# Side-chain swaps in a nanobody against a NifU domain

Binding a helical surface where nonpolar side chains lie among charged groups poses a chemical problem: a binder must cover the oily patches without stranding polar atoms away from water. The target here was the NIF system FeS cluster assembly NifU N-terminal domain-containing protein from Fundidesulfovibrio, and the binder was a nanobody. All structures and changes in binding reported below were computed, not measured.

Target sequence: MSTRVKDSFAQLIRPVDNFNAEGVHGCTTCKKAITLQLRIVDEKVEEAGGKAEGCFYSRQCLAALISMIKGMSIYDLYPMTNADLRPHLAVVKDDYDCDVFTIGALKLALRDYEKKMAA

Starting nanobody: QVQLVETGGGSVQAGDSLTLSCAASERLDSNYVLGWYRQVPGKEREPVAALTLLLDVTNYADSVEGRFTISRDNAKNTMYLRMSSLKPEDTAVYYCAAIRAGFGGGNKTYWGQGTQVTVSS

Folding the sequences together gives this model.
Amino acid sequence: MSTRVKDSFAQLIRPVDNFNAEGVHGCTTCKKAITLQLRIVDEKVEEAGGKAEGCFYSRQCLAALISMIKGMSIYDLYPMTNADLRPHLAVVKDDYDCDVFTIGALKLALRDYEKKMAA
Amino acid sequence: QVQLVETGGGSVQAGDSLTLSCAASERLDSNYVLGWYRQVPGKEREPVAALTLLLDVTNYADSVEGRFTISRDNAKNTMYLRMSSLKPEDTAVYYCAAIRAGFGGGNKTYWGQGTQVTVSS
Repeated sequence: MSTRVKDSFAQLIRPVDNFNAEGVHGCTTCKKAITLQLRIVDEKVEEAGGKAEGCFYSRQCLAALISMIKGMSIYDLYPMTNADLRPHLAVVKDDYDCDVFTIGALKLALRDYEKKMAA
Repeated sequence: QVQLVETGGGSVQAGDSLTLSCAASERLDSNYVLGWYRQVPGKEREPVAALTLLLDVTNYADSVEGRFTISRDNAKNTMYLRMSSLKPEDTAVYYCAAIRAGFGGGNKTYWGQGTQVTVSS
């Protein structure tokens, strides 16, 4: 294991009570999926959490996203891409797709939120 | 505009330890990733170690893992690279870097001037 991680990931990567948006993206059959859960109140992210499976960097990617988006307006989330996450991964070892999967989970969570609000 | 100054380079023998310092001209917030890179003449600059300020996570190149440790002292705006069990293959110019992550993908990288580390057999 090449990365030393503080316990702060466990406190960030937790199920979100009463979430109203969830997105799962990645390869579920190879256990490399990112689950993002959001509680959105007044069009802002009140809480964020979820779970990360897979490579060493999956937990890092999700933790970074959670840390970045809490308190943000959902309208600022739509244009986010993996390029916004990648610097925070301290990528000494290249070619991990966890940033792409993590942004995919965000986009699916926003889509889930939109469907729930239209109902 | 961040200025970075490396110190602590020098000549040592294989098996020795050396600590590099990188002083930043200002406090760096959680939007920065700090790193050490090295360059051997005729080759591209390669990453050695990195520290994310957002998550306080460290990552290392396979060639230095277990031997090198990146750390920082927030009170002094200084980061460090502690290098132990040095090998002749670690001979290089070492650069510190601060990468300011931009929302919307616009990153800015600040480099130090470099410090020479030479490890003799």

Residues are numbered sequentially along each chain, not by an antibody scheme. Initially, the binder's CDR2 loop lay against target Phe9, the helix bearing Ala63 and Ala64, and the stretch from His88 to Ala90. Its CDR3 reached target Met80, Asp84 and Pro87. Each round modified the best design so far and was compared with it.

## Round 1: p.Leu55Glu

The predicted affinity of p.Leu55Glu sank far below that of the starting design. In CDR2, Leu55 had rested on target Phe9, Ala63 and Ala64; with glutamate, no reliable binding arrangement emerged. This nonpolar patch probably offered a carboxylate nothing in exchange for its lost water.

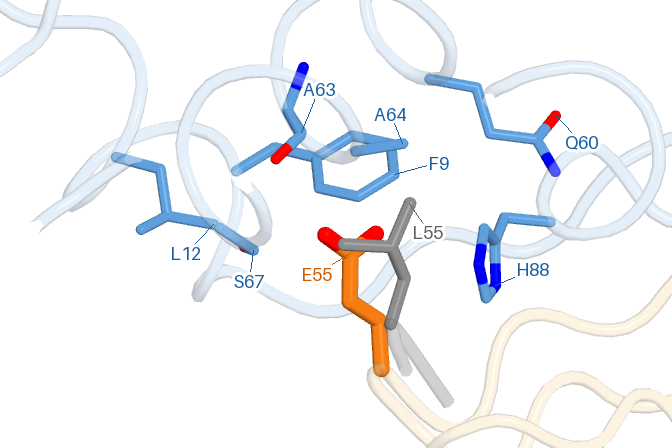
The p.Leu55Glu variant laid onto the earlier pose near target Phe9, Ala63 and Ala64, with the old side chain gray, the new one orange and target residues blue. The close-ups each come from a single predicted structure, whose polar contacts are dashed; the discussion ignores those that don't recur across predictions.

## Round 2: p.Val33Tyr

With p.Val33Tyr, the modelled interaction was greatly weakened. Val33 of CDR1 had touched target Pro87 and Ala90, whereas the variant could not be placed with confidence. A phenol ring may have been too large for the space.

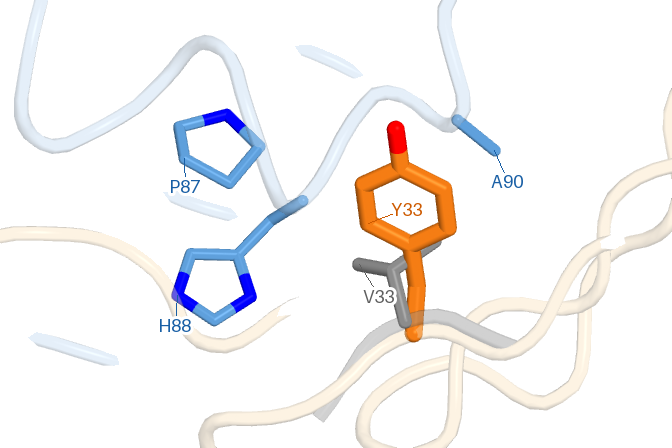
The p.Val33Tyr variant laid onto the earlier pose beside target Pro87, His88 and Ala90.

## Round 3: p.Asp56Tyr/p.Asn107Phe

The pair p.Asp56Tyr/p.Asn107Phe was judged a heavy loss for predicted binding. Asp56 in CDR2 had lacked a stable target contact, while Asn107 in CDR3 had leaned on target Pro87. Replacing both polar groups with aromatic rings left the complex uncertain, and neither swap could be singled out.

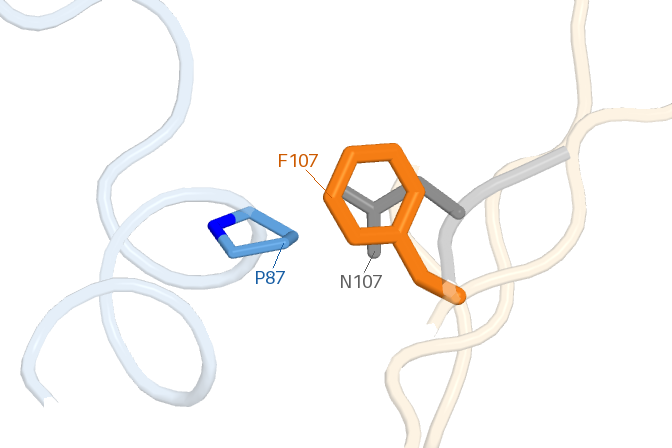
The p.Asn107Phe swap beside target Pro87.

## Round 4: p.Thr52Asn

Introducing p.Thr52Asn likely gave a better binder. Thr52 in CDR2 had packed against target His88, Leu89 and Ala90; asparagine instead hydrogen-bonded to both the side chain and backbone of His88. Its longer-reaching amide plausibly suited these polar groups.

Elsewhere, binder Asn59 gained a hydrogen bond to target Gln60 and lost one to the Leu89 backbone. Binder Ile99 met target Pro87, Asn107 bonded to the target's Ala83 backbone, and Val33 left target Ala90. The swap was carried forward.

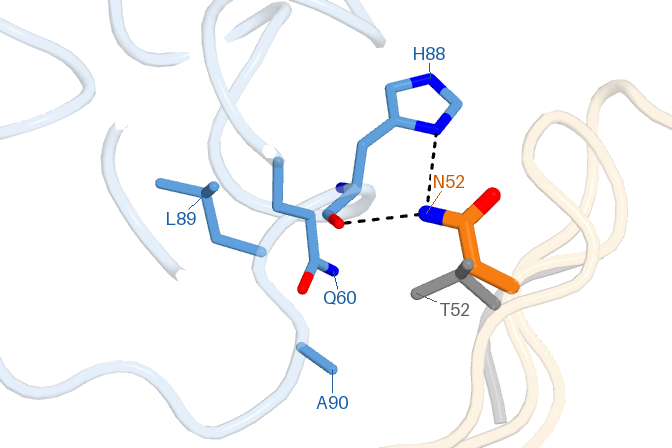
The p.Thr52Asn swap near target Gln60, His88, Leu89 and Ala90.

## Round 5: p.Phe103Ile/p.Gly104His

The CDR3 pair p.Phe103Ile/p.Gly104His was classed as a probable improvement in binding. Phe103 had by now covered target Met72 and Met80, and isoleucine kept only Met72. His104 preserved glycine's backbone hydrogen bond to target Asp84, added a bond to the Asp76 backbone, and lay against Asp76, Pro79 and Met80. Binder Val33 lost touch with target Pro87.

An imidazole offers both a flat face and hydrogen bonding, which may have suited this mixed surface, although the swaps were not tested separately. Both were kept.

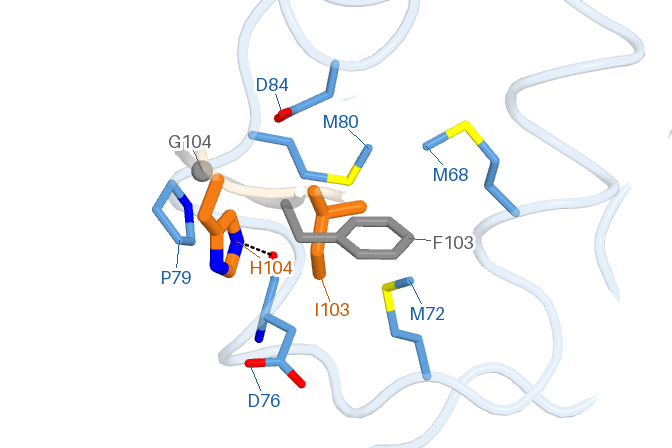
The p.Phe103Ile/p.Gly104His swaps among target Met72, Asp76, Pro79, Met80 and Asp84.

## Round 6: p.Leu54Lys/p.Ile103Phe

Computed affinity fell steeply with p.Leu54Lys/p.Ile103Phe. Leu54 in CDR2 had nestled against target Ser67 and His88, and Ile103 against Met72, but the variant had no dependable pose. Burial of the lysine charge was a plausible cause, since Phe103 had been accommodated earlier, though never alongside His104.

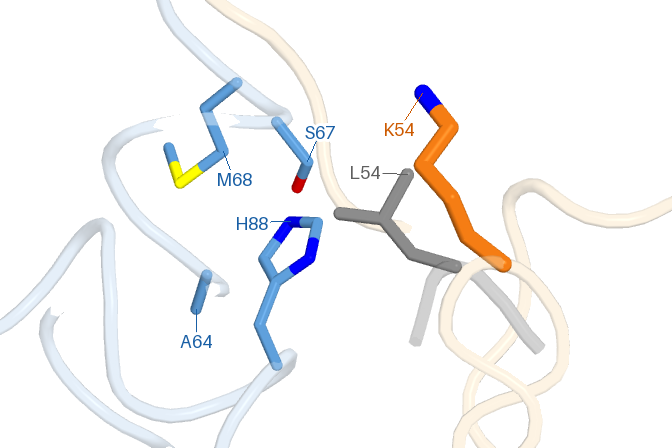
The p.Leu54Lys swap near target Ala64, Ser67, Met68 and His88.

## Round 7: p.Asn59Arg/p.Ile103Val

In the p.Asn59Arg/p.Ile103Val variant, the predicted interaction was severely weakened. Asn59 had bonded to target Gln60 and Ile103 had touched Met72; afterwards, the binder's position was unresolved. Arginine might have crowded a site suited to a small amide, or valine might have fallen short of the methionine.

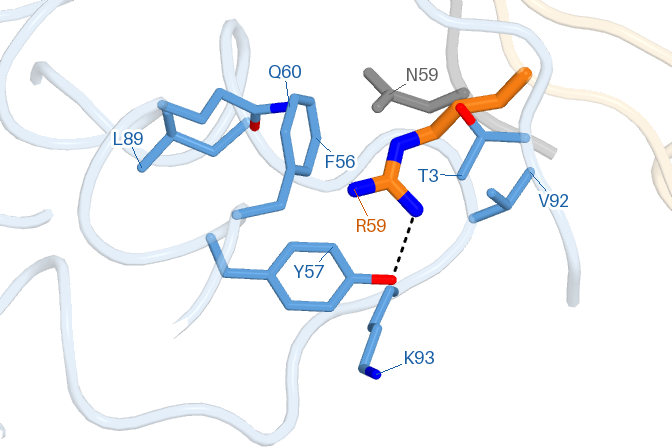
The p.Asn59Arg swap near target Phe56, Tyr57, Gln60 and Lys93.

## Round 8: p.Ile103Thr

On its own, p.Ile103Thr counted as a loss for modelled binding. Where isoleucine had packed against target Met72, threonine only grazed Met68, Met72 and Asp84, and binder His104 lost its contact with target Met80. The shorter, more polar side chain apparently covered the methionines less well.

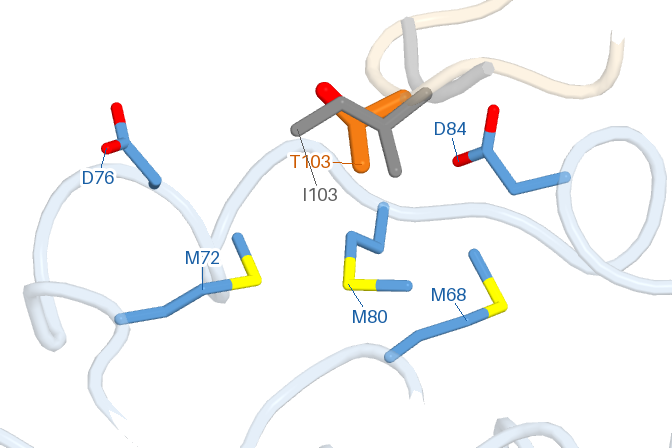
The p.Ile103Thr swap among target Met68, Met72, Met80 and Asp84.

## Round 9: p.Thr58Asp

The p.Thr58Asp binder was likely on par with the best design so far. Thr58 in CDR2 had no persistent partner, whereas aspartate lay against target Arg4, forming a salt bridge and a backbone hydrogen bond. The cost of dehydrating these charges may have cancelled their attraction. Thr58 was retained.

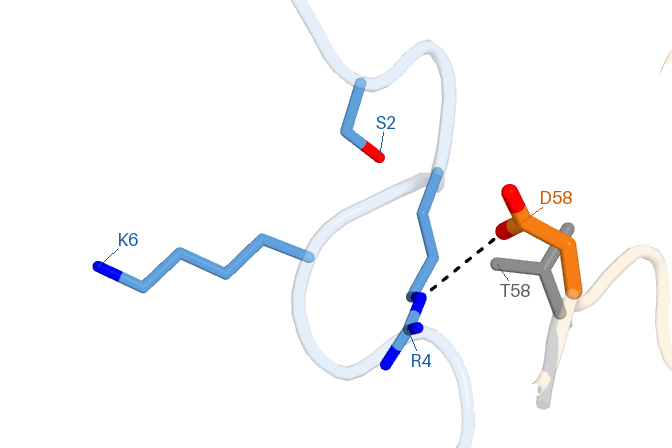
The p.Thr58Asp swap near target Ser2, Arg4 and Lys6.

## Round 10: p.Leu55Tyr

The swap p.Leu55Tyr was classed as probably much worse for binding. Leu55 had been touching target Phe9, Gln60, Ala63 and Ala64, with its backbone bonded to Ser8. Tyrosine yielded no trustworthy complex, suggesting that the hollow could not accept a long, rigid ring with a polar tip.

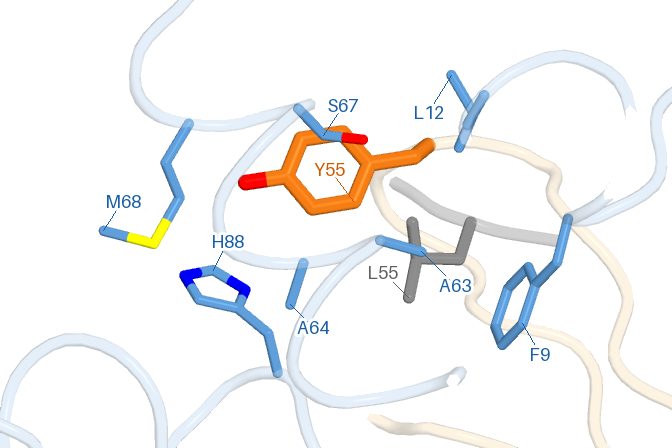
The p.Leu55Tyr swap near target Phe9, Leu12, Ala63 and Ala64.

## Round 11: p.Leu55Ile

The predicted affinity of p.Leu55Ile rose above that of the best design so far. Isoleucine kept leucine's contacts with target Gln60, Ala63 and Ala64, gave up Phe9 and the backbone bond to Ser8, and reached Leu12. Because the two residues are isomers, the gain probably reflected shape, with branching nearer the backbone fitting the hollow better. Ile55 was adopted.

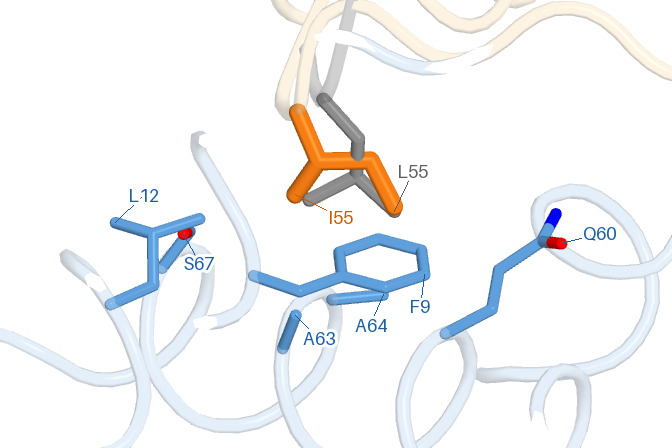
The p.Leu55Ile swap among target Phe9, Leu12, Gln60, Ala63 and Ala64.

## Round 12: p.Leu28Phe/p.Ala101His

With p.Leu28Phe/p.Ala101His, the computed interaction was strengthened. Position 28 in CDR1 made no lasting target contact before or after, and His101 in CDR3 touched target Pro87 and His88, as alanine had. The larger ring may have covered them more fully, but the contacts did not establish a cause or separate the swaps. Both went forward.

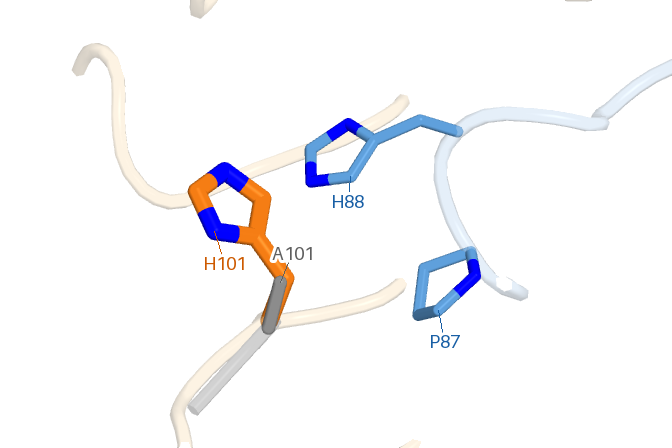
The p.Ala101His swap beside target Pro87 and His88.

## Round 13: p.Leu54Phe/p.Val57Pro

The CDR2 pair p.Leu54Phe/p.Val57Pro ranked as a major setback for predicted binding. Leu54 had fitted against target Ala64, Ser67 and His88, and Val57 against Phe9 and Phe56. No convincing pose remained. Phenylalanine could have overfilled its site, or proline could have distorted the loop.

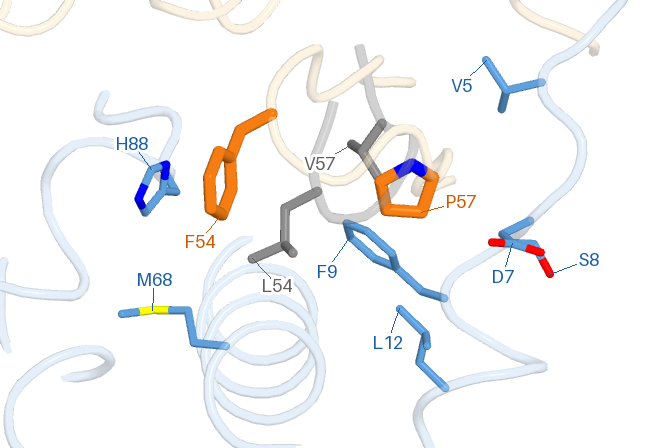
The p.Leu54Phe/p.Val57Pro swaps near target Phe9, Leu12, Met68 and His88.

## Round 14: p.Val57Trp/p.Asn59Tyr

Introducing p.Val57Trp/p.Asn59Tyr likely gave a far poorer binder. Val57 had met target Phe9 and Phe56, and Asn59 had bonded to Gln60; the variant's placement was unreliable. Crowding by either new ring was a reasonable explanation, even with aromatic target residues nearby.

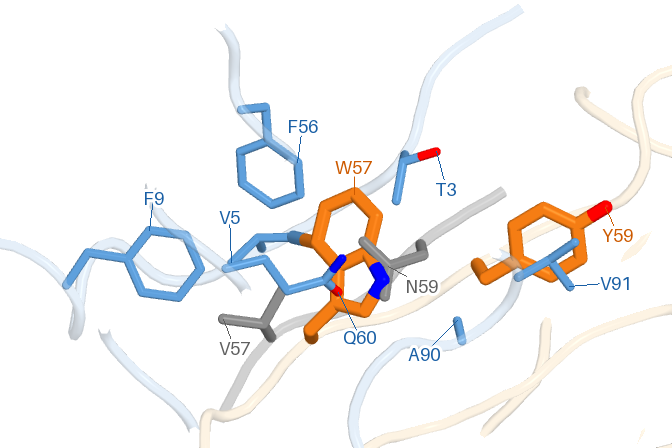
The p.Val57Trp/p.Asn59Tyr swaps near target Phe9, Phe56 and Gln60.

## Round 15: p.Gly105Ser/p.Asn107Tyr

The CDR3 pair p.Gly105Ser/p.Asn107Tyr was classed as probably far worse for binding. Gly105 had brushed target Asp84, while serine found no steady partner. Tyr107 still rested on target Pro87 but lacked asparagine's bond to the Ala83 backbone, and binder Ile103 gained contact with target Met68. Losing that bond or glycine's flexibility may have mattered, although the contacts hardly accounted for so large a drop.

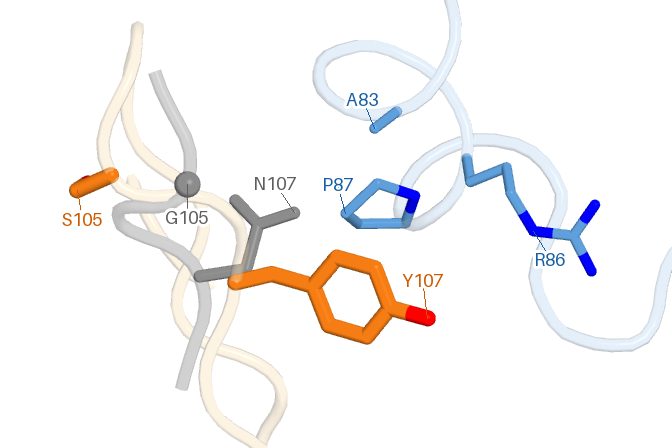
The p.Gly105Ser/p.Asn107Tyr swaps near target Ala83, Arg86 and Pro87.

## Round 16: p.Ile103Arg

Modelled affinity dropped far below the best design so far with p.Ile103Arg. Isoleucine had lain against target Met72 and Asp76. Arginine instead formed a salt bridge with Asp84 and touched Pro87, with the binder in a different pose. The ion pair apparently could not make up for the original fit.

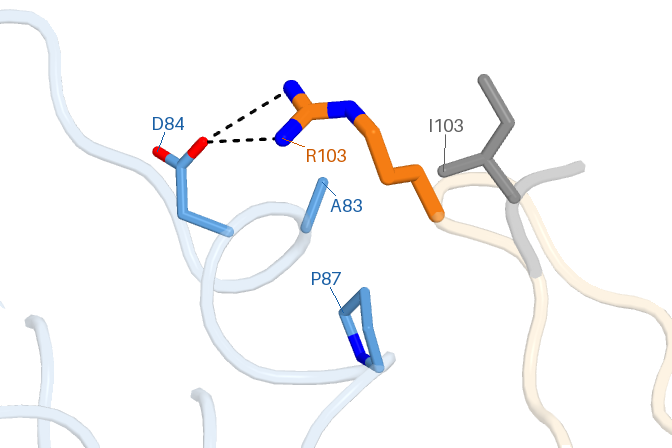
The p.Ile103Arg swap near target Ala83, Asp84 and Pro87, with the old binder laid onto the new pose.

## The resulting design

The best design overall came from round 12 and carried p.Leu28Phe/p.Thr52Asn/p.Leu55Ile/p.Ala101His/p.Phe103Ile/p.Gly104His. It was predicted to bind far better than the starting nanobody, with a confidently modelled interface.

Final nanobody: QVQLVETGGGSVQAGDSLTLSCAASERFDSNYVLGWYRQVPGKEREPVAALNLLIDVTNYADSVEGRFTISRDNAKNTMYLRMSSLKPEDTAVYYCAAIRHGIHGGNKTYWGQGTQVTVSS

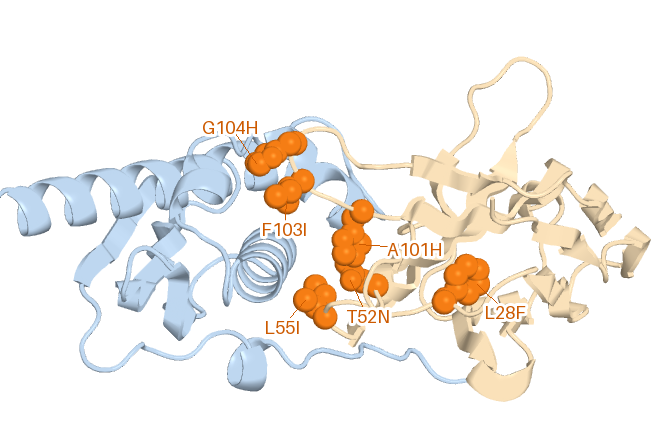
The whole final complex, with the target pale blue, the binder pale orange and side chains differing from the start as orange spheres.

## What this target asks of a binder

In CDR2, the predictions favored medium-sized aliphatic side chains: Ile55 against target Leu12, Ala63 and Ala64, Leu54 against Ser67 and His88, and Val57 against Phe9 and Phe56. Small amides at binder positions 52 and 59 supplied hydrogen bonds to target His88 and Gln60, and framework Asp62 paired with target Lys93.

In CDR3, they favored nonpolar Ile103 at target Met72, together with His104 spanning target Asp76 to Asp84. Binder Ile99, His101 and Asn107 covered target Pro87, with Asn107 also bonding to the Ala83 backbone. Support for each histidine came only from paired swaps.

The predictions argued against glutamate or tyrosine at binder position 55, tyrosine at 33, and threonine or arginine at 103. Less directly, they disfavored charge or added bulk at 54 and 59, proline or tryptophan at 57, and aromatic rings at 107. New salt bridges brought no predicted gain; close nonpolar fit and well-placed neutral hydrogen bonds appeared to matter more.